The target, a DUF7341 domain-containing protein from Glutamicibacter, has the sequence: MRDLIHQLTRTHYFDGKMQESLLAQIEGAAQPDRAGGASGPTSELKVPVDVGAISIRQNIDWEARDLHYSLNGTDTGTLTSIIQAFETEQRDEWVKHLEGKLWEWANSIRSYLNPVKPPRKINQPCPACGVHLYGAEHEVALVLYCWGEDEAMLPPAEWRAQCRVCPAVWEGDQLGWLSKVLAG

The binder, a nanobody numbered sequentially along its chain, starts as: QVQLVESGGGLVQAGGSLRLSCAASGFTFSILSMRWYRQAPGKEREWVAAIFVGDGSTYYADSVKGRFTISRDNAKNTVYLQMNSLKPEDTAVYYCNVTTPGGPLSLSHYWGQGTQVTVSA

The predicted pose of the binder on its target:
């Protein structure tokens, strides 16, 4: 519980770098002049209001205030102060519930700010099981997981091809083999 | 035009059972939580039980844990308090409380009028 409160409300180390609190990050994304990212010297360009960031912040605020009212009988104060007050809770069942909610809030902020692109479709039959399309929606069986955080492409060494119908997986050198088989 | 209608209170002997109901209507926002409070004569209002609508989790004050059960009918926005093994110390007016979004950074609280529960020795 303490680690999640720290990540939500304070500067912290995560994924190899120091970051602002998650609440500050989602609040920054919700501001009209800071919603979404232009990079470089032109980052001062106006951007549309980020409805998704506003919605995430607002839902966290309502849920946190509702929990604080159940625990302490009040729902006033800043969102940061409300979430930090959860650190003093010692009743085991409440600690467990709060930890679950804190995790959900942190995850919703990170997932929104660092979306992962869907895997790339490999529009050919799986060489292991022969299936091309499956399910009621005729989805492609063979896919490539090649995207990381912030919609950035992973280095090729970290790519993974997988069949969604059979257990076949190709990583590293196996991707080279797969590419030759599919080409040939 | 939000309304909370409580029912099911009454007189019961120690060791008996009662079931309270609170029907919620007229809400334009999704309900966040439903709660029961009670107030005995000469005492401050105290929290008894809560149910969180989102995940259905339930919580109880230590004094009622194991004897009282809060539950909710999702289709009717009705909350129940099943009270078993009642003691004279449970004698109080029982109040329903509901929270919804109010506006940015705020909640709206709604309270019922209360229903009397009296437990005789």
């Amino acid at each position: 519980m303490r680690d999640l409160i720290h990540q939500l409300t304070r500067t912290h180390y995560f994924d190899g770098k120091m970051q602002e609190s998650l609440l500050a990050q989602i609040e920054g994304a919700a501001q009209p002049d800071r919603a979404g990212g232009a990079s470089g010297p032109t980052s001062e360009l106006k951007v549309p209001v980020d409805v998704g960031a506003i919605s995430i912040r607002q839902n966290i605020d309502w849920e946190a205030r509702d929990l604080h009212y159940s625990l302490n009988g009040t729902d006033t104060g800043t969102l940061t102060s409300i979430i930090q007050a959860f650190e003093t809770e010692q009743r085991d069942e409440w600690v467990k519930h709060l930890e679950g909610k804190l995790w959900e809030w942190a995850n919703s902020i990170r997932s929104y700010l660092n979306p992962v692109k869907p895997p790339r479709k490999i529009n050919q039959p799986c060489p292991a099981c022969g299936v091309h399309l499956y399910g009621a929606e005729h989805e492609v069986a063979l896919v490539l997981y090649c995207w990381g955080e912030d919609e950035a492409m992973l280095p090729p060494a970290e790519w993974r091809a997988q069949c969604r119908v059979c257990p076949a997986v190709w990583e590293g050198d196996q991707l080279g083999w797969l590419s030759k088989v599919l080409a040939g | 035009q939000v309304q909370l209608v409580e029912s099911g209170g009454g007189l019961v002997q120690a060791g008996g059972s009662l079931r309270l109901s609170c029907a919620a209507s007229g809400f334009t926002f999704s309900i966040l939580s439903m709660r029961w409070y009670r107030q005995a004569p000469g005492k401050e209002r105290e929290w008894v039980a809560a149910i969180f609508v989102g995940d259905g989790s339930t919580y109880y004050a230590d004094s009622v844990k194991g004897r009282f059960t809060i539950s909710r009918d999702n289709a009717k926005n009705t909350v129940y308090l099943q009270m078993n093994s009642l003691k004279p110390e449970d004698t109080a007016v029982y109040y329903c409380n509901v929270t919804t979004p109010g506006g940015p950074l705020s909640l709206s609280h709604y309270w019922g009028q209360g229903t009397q529960v009296t437990v005789s020795a």

The site is largely helical. At its center, the target's Asp66 meets the binder's Leu32, Ser33, Arg35 and Thr99. The binder's CDR3 loop lies across the target's Trp62 and Arg65, while Trp47, Phe52 and Tyr59 cover a second patch around the target's Trp94. All structures and outcomes here are computed predictions, not measurements. Each candidate is compared with the parent sequence, the best design up to that point.

## Candidate 1

The modeled complex suggests that Ser33 to Asp in CDR1, with Ser106 to Thr in CDR3, greatly loosens binding. In the parent, Ser33 hydrogen-bonds to the target's Asp66, and the backbone of Ser106 to the target's Trp62. The candidate has no reliable pose. Repulsion between the aspartates is a plausible cause, though the mutations are not separated. Both are discarded.

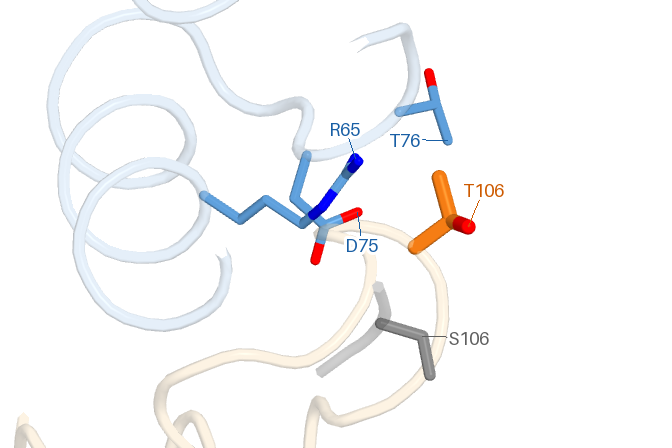
Ser106 to Thr, overlaid on the parent's pose near the target's Arg65, Asp75 and Thr76, with the old side chain gray, the new one orange and target residues blue. Here and below, any dashes link polar atoms that lie close in one sampled model; the text follows the consensus of the predictions, so the two can differ.

## Candidate 2

Leu105 to Glu in CDR3 likely makes the nanobody a tighter binder. Like leucine, glutamate rests against the target's Asp61 and hydrogen-bonds through its backbone to Arg65. It adds salt bridges to the target's Arg57 and Arg65, while bringing like charge near Asp61. This charged patch may simply suit a hydrophobic side chain poorly, so the salt bridges need not explain the gain. The candidate becomes the parent sequence.

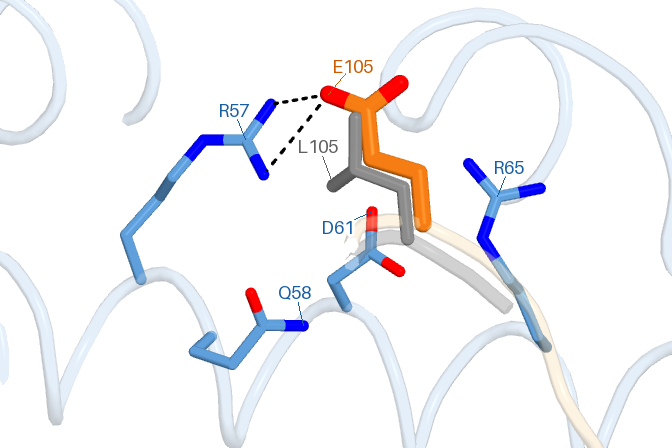
Leu105 to Glu among the target's Arg57, Gln58, Asp61 and Arg65.

## Candidate 3

Thr99 to Arg in CDR3 brings a large predicted loss in affinity. Threonine hydrogen-bonds to the target's Asp66. Arginine forms salt bridges with Asp66 and Asp75 and lies against the target's Tyr69, but the binder's Leu32 loses contact with Asp66. The long side chain probably crowds this closely fitted center despite its complementary charge. Thr99 stays.

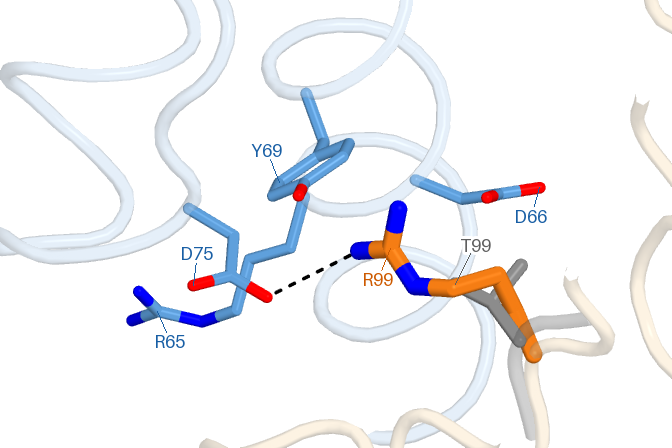
Thr99 to Arg beside the target's Arg65, Asp66, Tyr69 and Asp75.

## Candidate 4

The model suggests that Pro101 to Gln with Glu105 to Gly, both in CDR3, leaves binding about the same. Glutamine takes over proline's contact with the target's Trp62. Glycine gives up the salt bridges and the contact with the target's Asp61, retaining the backbone bond to Arg65. Unless the mutations offset each other, the glutamate side chain is dispensable. Neither is kept.

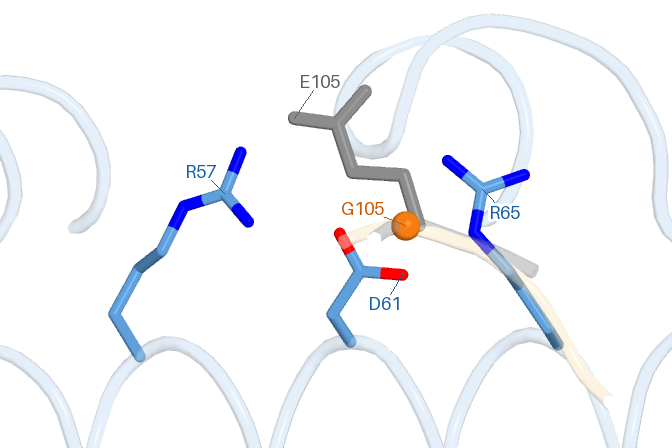
Glu105 to Gly near the target's Arg57, Asp61 and Arg65.

## Candidate 5

Pro101 to Arg likely makes the nanobody a looser binder. Arginine preserves the contact with the target's Trp62 and adds a hydrogen bond to Asn59, so the contacts do not explain the loss. Proline is retained.

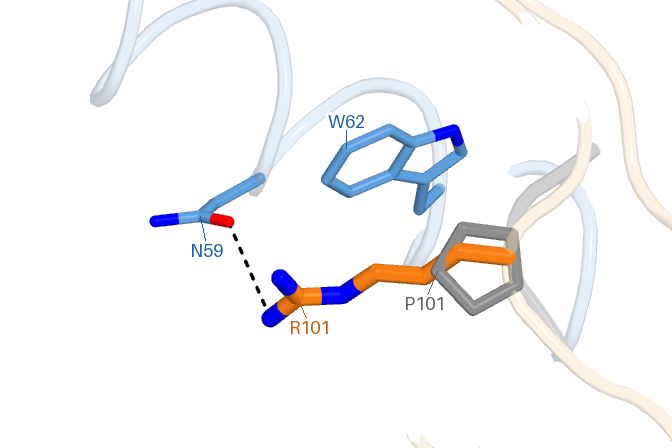
Pro101 to Arg beside the target's Asn59 and Trp62.

## Candidate 6

For Tyr59 to Arg in CDR2, the prediction is a large loss in affinity. Tyrosine lies against the target's Glu93, Trp94 and His97 and hydrogen-bonds to the histidine. With arginine, no dependable pose emerges. This partly aromatic surface probably prefers an uncharged partner, even with a glutamate nearby. The parent is unchanged.

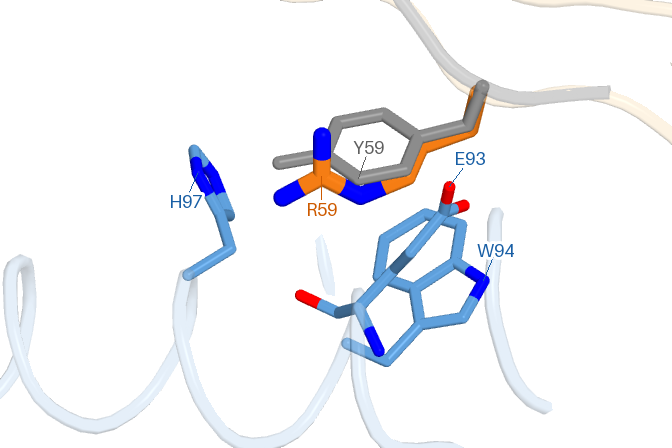
Tyr59 to Arg, overlaid on the parent's pose beside the target's Glu93, Trp94 and His97.

## Candidate 7

The modeled complex suggests that Ser33 to Thr with Glu105 to Gly hardly changes binding. Threonine has a hydroxyl like serine's and preserves the hydrogen bond to the target's Asp66. Glycine again keeps only the backbone bond to the target's Arg65, further evidence that the salt bridges are optional. Neither mutation is adopted.

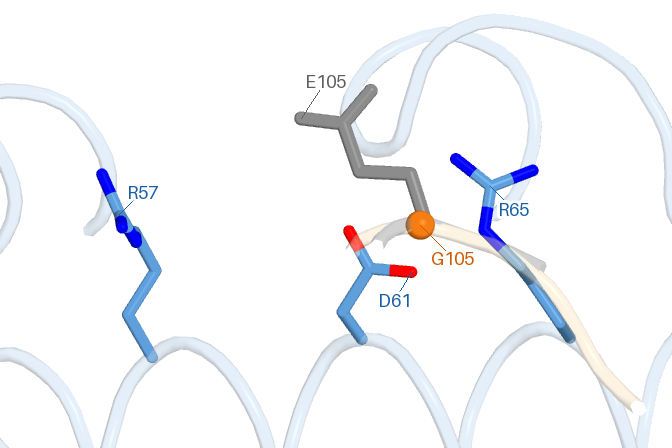
Glu105 to Gly, with the target's Arg57, Asp61 and Arg65.

## Candidate 8

Pro104 to Ala in CDR3 likely makes the binder neither tighter nor looser. Proline only grazes the target's Gln58, whereas alanine forms a backbone hydrogen bond to it. The new bond may be too peripheral to matter, or may be offset by a more flexible loop. Pro104 stays.

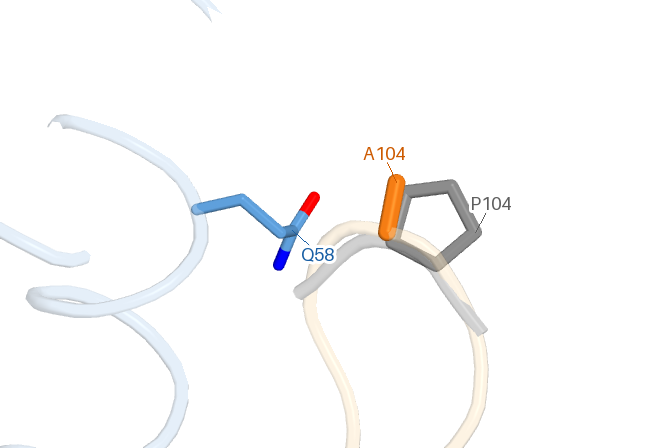
Pro104 to Ala next to the target's Gln58.

## Candidate 9

Gly102 to Asp with Glu105 to Leu, both in CDR3, gives a computed loss in affinity. Glycine brushes the target's Trp62, while aspartate finds no lasting partner. Leucine rests against the target's Gln58 and Asp61, without the salt bridges or the backbone bond to Arg65.

Elsewhere in the loop, Thr99 still touches the target's Asp66 but no longer hydrogen-bonds to it, Ser106 loses its bond to Trp62, and Leu107 parts from Asp75. Restoring leucine plausibly undoes the earlier gain, although either mutation could contribute. Both are dropped.

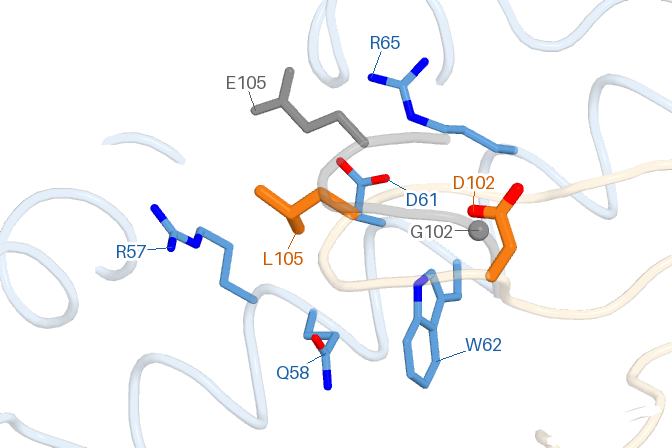
Glu105 to Leu and Gly102 to Asp, with the target's Arg57, Gln58, Asp61, Trp62 and Arg65.

## Candidate 10

The model suggests that Phe52 to Trp in CDR2, with Leu107 to Val in CDR3, loosens binding severely. Phenylalanine sits against the target's Leu67 and Trp94. Tryptophan keeps Leu67, touches Asp66 and hydrogen-bonds to His97, but loses Trp94. Valine, shorter than leucine, still meets the target's Trp62 and Asp75 but no longer Arg65 or Asp66. Either change of shape could spoil the fit, and neither is kept.

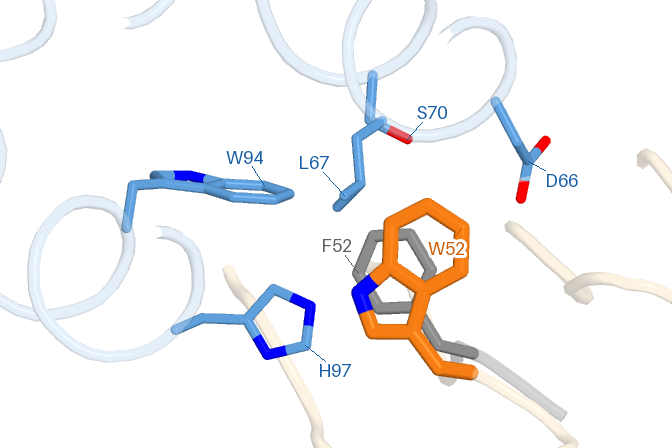
Phe52 to Trp among the target's Asp66, Leu67, Ser70, Trp94 and His97.

## Candidate 11

Gly54 to Arg with Tyr59 to Met, both in CDR2, likely makes the nanobody a tighter binder. Glycine has no persistent target contact, whereas arginine forms salt bridges with the target's Glu63 and Glu104, despite approaching the like-charged Lys101. The binder's Asp55 now pairs with that lysine.

Methionine, uncharged like tyrosine, maintains the contacts with the target's Glu93, Trp94 and His97 without the hydrogen bond. The new charge network is an appealing explanation, but neither mutation is tested alone. Both enter the parent sequence.

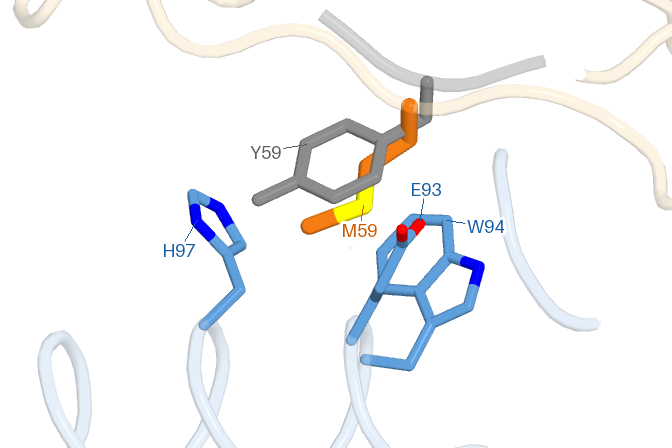
Tyr59 to Met beside the target's Glu93, Trp94 and His97.

## Candidate 12

Thr99 to Arg, in the new parent, brings a large predicted loss in affinity. In place of threonine's hydrogen bond, arginine makes a salt bridge to the target's Asp66, bonds to its backbone and touches Tyr69. The binder's Leu32 again loses Asp66, consistent with crowding. The mutation is rejected.

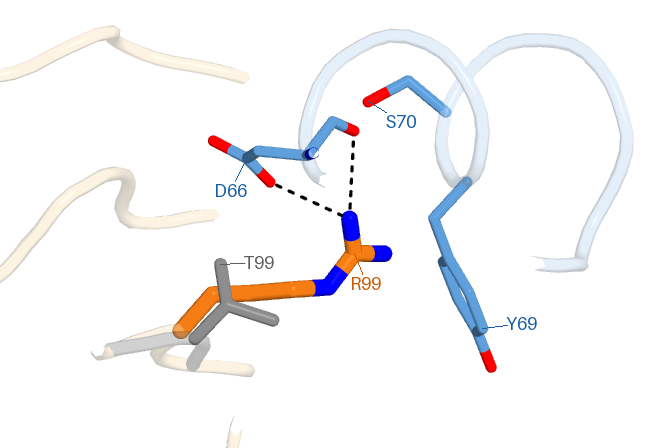
Thr99 to Arg near the target's Asp66, Tyr69 and Ser70.

## Candidate 13

The modeled complex suggests that Glu105 to Asn leaves binding essentially unchanged. Asparagine replaces the salt bridges with a hydrogen bond to the target's Arg57, keeping the Asp61 contact and the backbone bond to Arg65. A neutral polar group evidently serves about as well as a charge here. Glutamate remains.

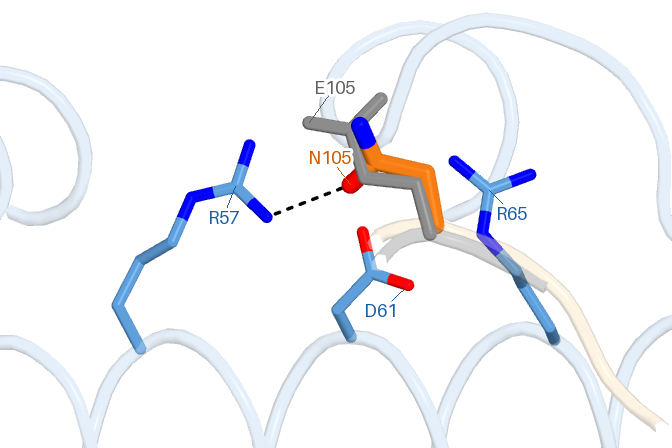
Glu105 to Asn beside the target's Arg57, Asp61 and Arg65.

## Candidate 14

Pro101 to Gln, on its own, likely makes the binder neither tighter nor looser. Glutamine lies against the target's Trp62 as proline does, so the proline ring appears unnecessary. The binder's Arg35 gains contact with the target's Tyr69, and Thr99 loses its hydrogen bond to Asp66. The parent stands.

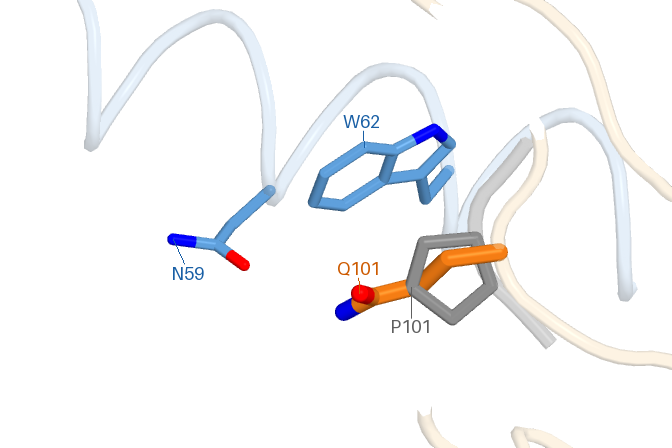
Pro101 to Gln near the target's Asn59 and Trp62.

## Candidate 15

For Leu32 to Asn in CDR1, the computed result is a large loss in affinity. Leucine rests against the target's Asp66, but asparagine meets Trp62 instead. The binder's Ser33 loses its hydrogen bond to Asp66, and Arg35 loses its bonds to that residue's backbone and to Ser70.

New contacts, from the binder's Tyr37, Thr99 and Glu105 to the target's Tyr69, Trp62 and Gly77 respectively, suggest a shifted pose. Leucine probably holds the central polar groups in register, and it is retained.

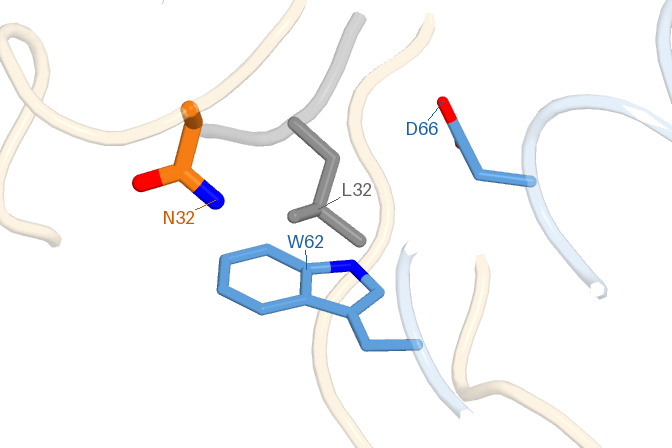
Leu32 to Asn, with the target's Trp62 and Asp66.

## Candidate 16

The model suggests that Gly102 to Asp alone has little effect on binding. Glycine's light touch on the target's Trp62 disappears, and aspartate makes no stable contact. The binder's Thr99 and Ser106 lose their hydrogen bonds to the target's Asp66 and Trp62, while Arg35 gains contact with Tyr69. This tolerance points to leucine as the likelier liability in candidate 9, although the parents differ. Gly102 stays.

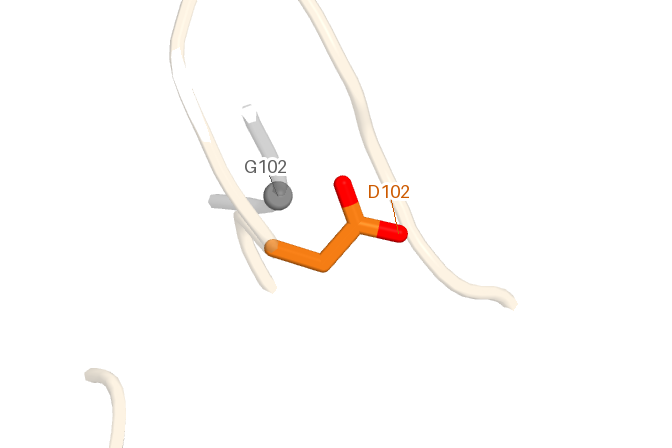
Gly102 to Asp, with no target residue close enough to be drawn.

## Candidate 17

Arg54 to Lys likely leaves the binder about as tight as its parent. Lysine keeps the salt bridge to the target's Glu63 and remains near Lys101, but loses Glu104. The bridge to Glu104 therefore seems expendable. Arginine is kept.

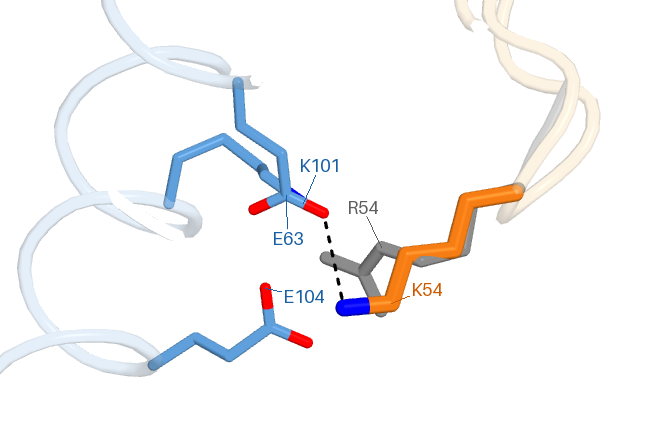
Arg54 to Lys beside the target's Glu63, Lys101 and Glu104.

## Candidate 18

Thr99 to Arg with Glu105 to Asn gives a large predicted loss in affinity. Arginine forms a salt bridge with the target's Asp66, bonds to its backbone and to Ser70, and touches Tyr69. Asparagine retains only the backbone bond to the target's Arg65. The binder's Leu32 loses Asp66 once more, and Ser106 loses its bond to Trp62. Since each mutation has been tested alone, arginine is the probable cause. Neither is carried forward.

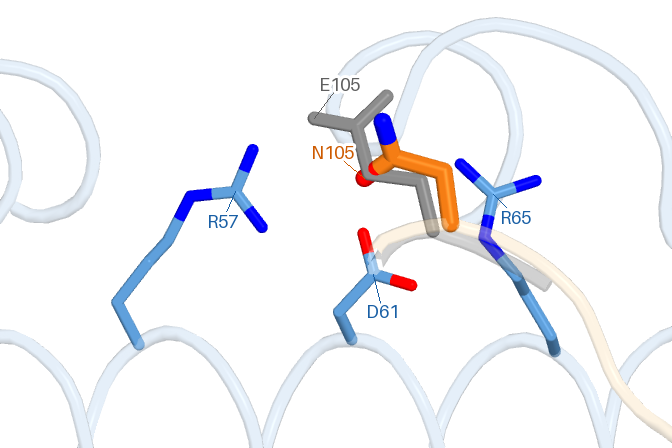
Glu105 to Asn near the target's Arg57, Asp61 and Arg65.

## What the target wants

The best design is candidate 11, carrying Gly54 to Arg, Tyr59 to Met and Leu105 to Glu. Its interface is modeled with confidence, and it is predicted to bind much more tightly than the starting nanobody.

Its sequence is: QVQLVESGGGLVQAGGSLRLSCAASGFTFSILSMRWYRQAPGKEREWVAAIFVRDGSTMYADSVKGRFTISRDNAKNTVYLQMNSLKPEDTAVYYCNVTTPGGPESLSHYWGQGTQVTVSA

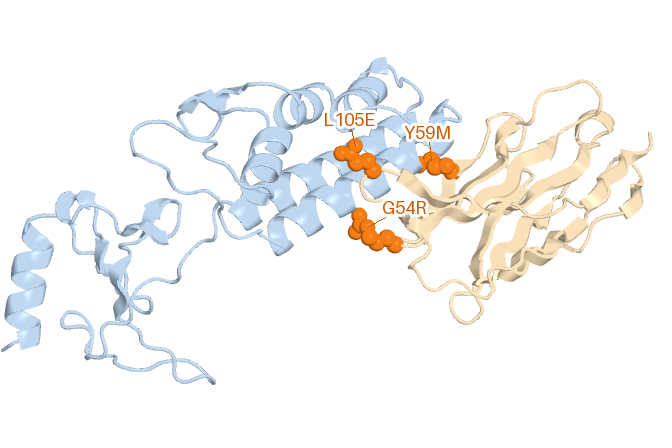
The final complex, with the target pale blue, the binder pale orange and the side chains that differ from the start as orange spheres.

Around the target's Asp66, the predictions favor preserving the binder's close fit: hydrophobic Leu32, a small hydroxyl side chain at 33, positively charged Arg35 and compact Thr99. They argue strongly against asparagine at 32 and arginine at 99, whatever new contacts these make. Aspartate at 33 is also suspect, though tested only in a pair.

Against the target's Trp94 patch, they favor the binder's Trp47 and Phe52, with methionine or tyrosine at 59 rather than arginine. The improved CDR2 also has a positive residue at 54, where arginine and lysine serve alike, facing the target's Glu63, and Asp55 facing its Lys101.

In CDR3, the predictions favor glutamate, asparagine or apparently glycine at 105 over leucine, with the backbone bonded to the target's Arg65. Leu107 is best left spanning the target's Trp62, Arg65, Asp66 and Asp75, since shortening it while enlarging Phe52 is predicted to be costly. Positions 101, 102 and 104 tolerate some change without a predicted gain, but arginine at 101 is best avoided.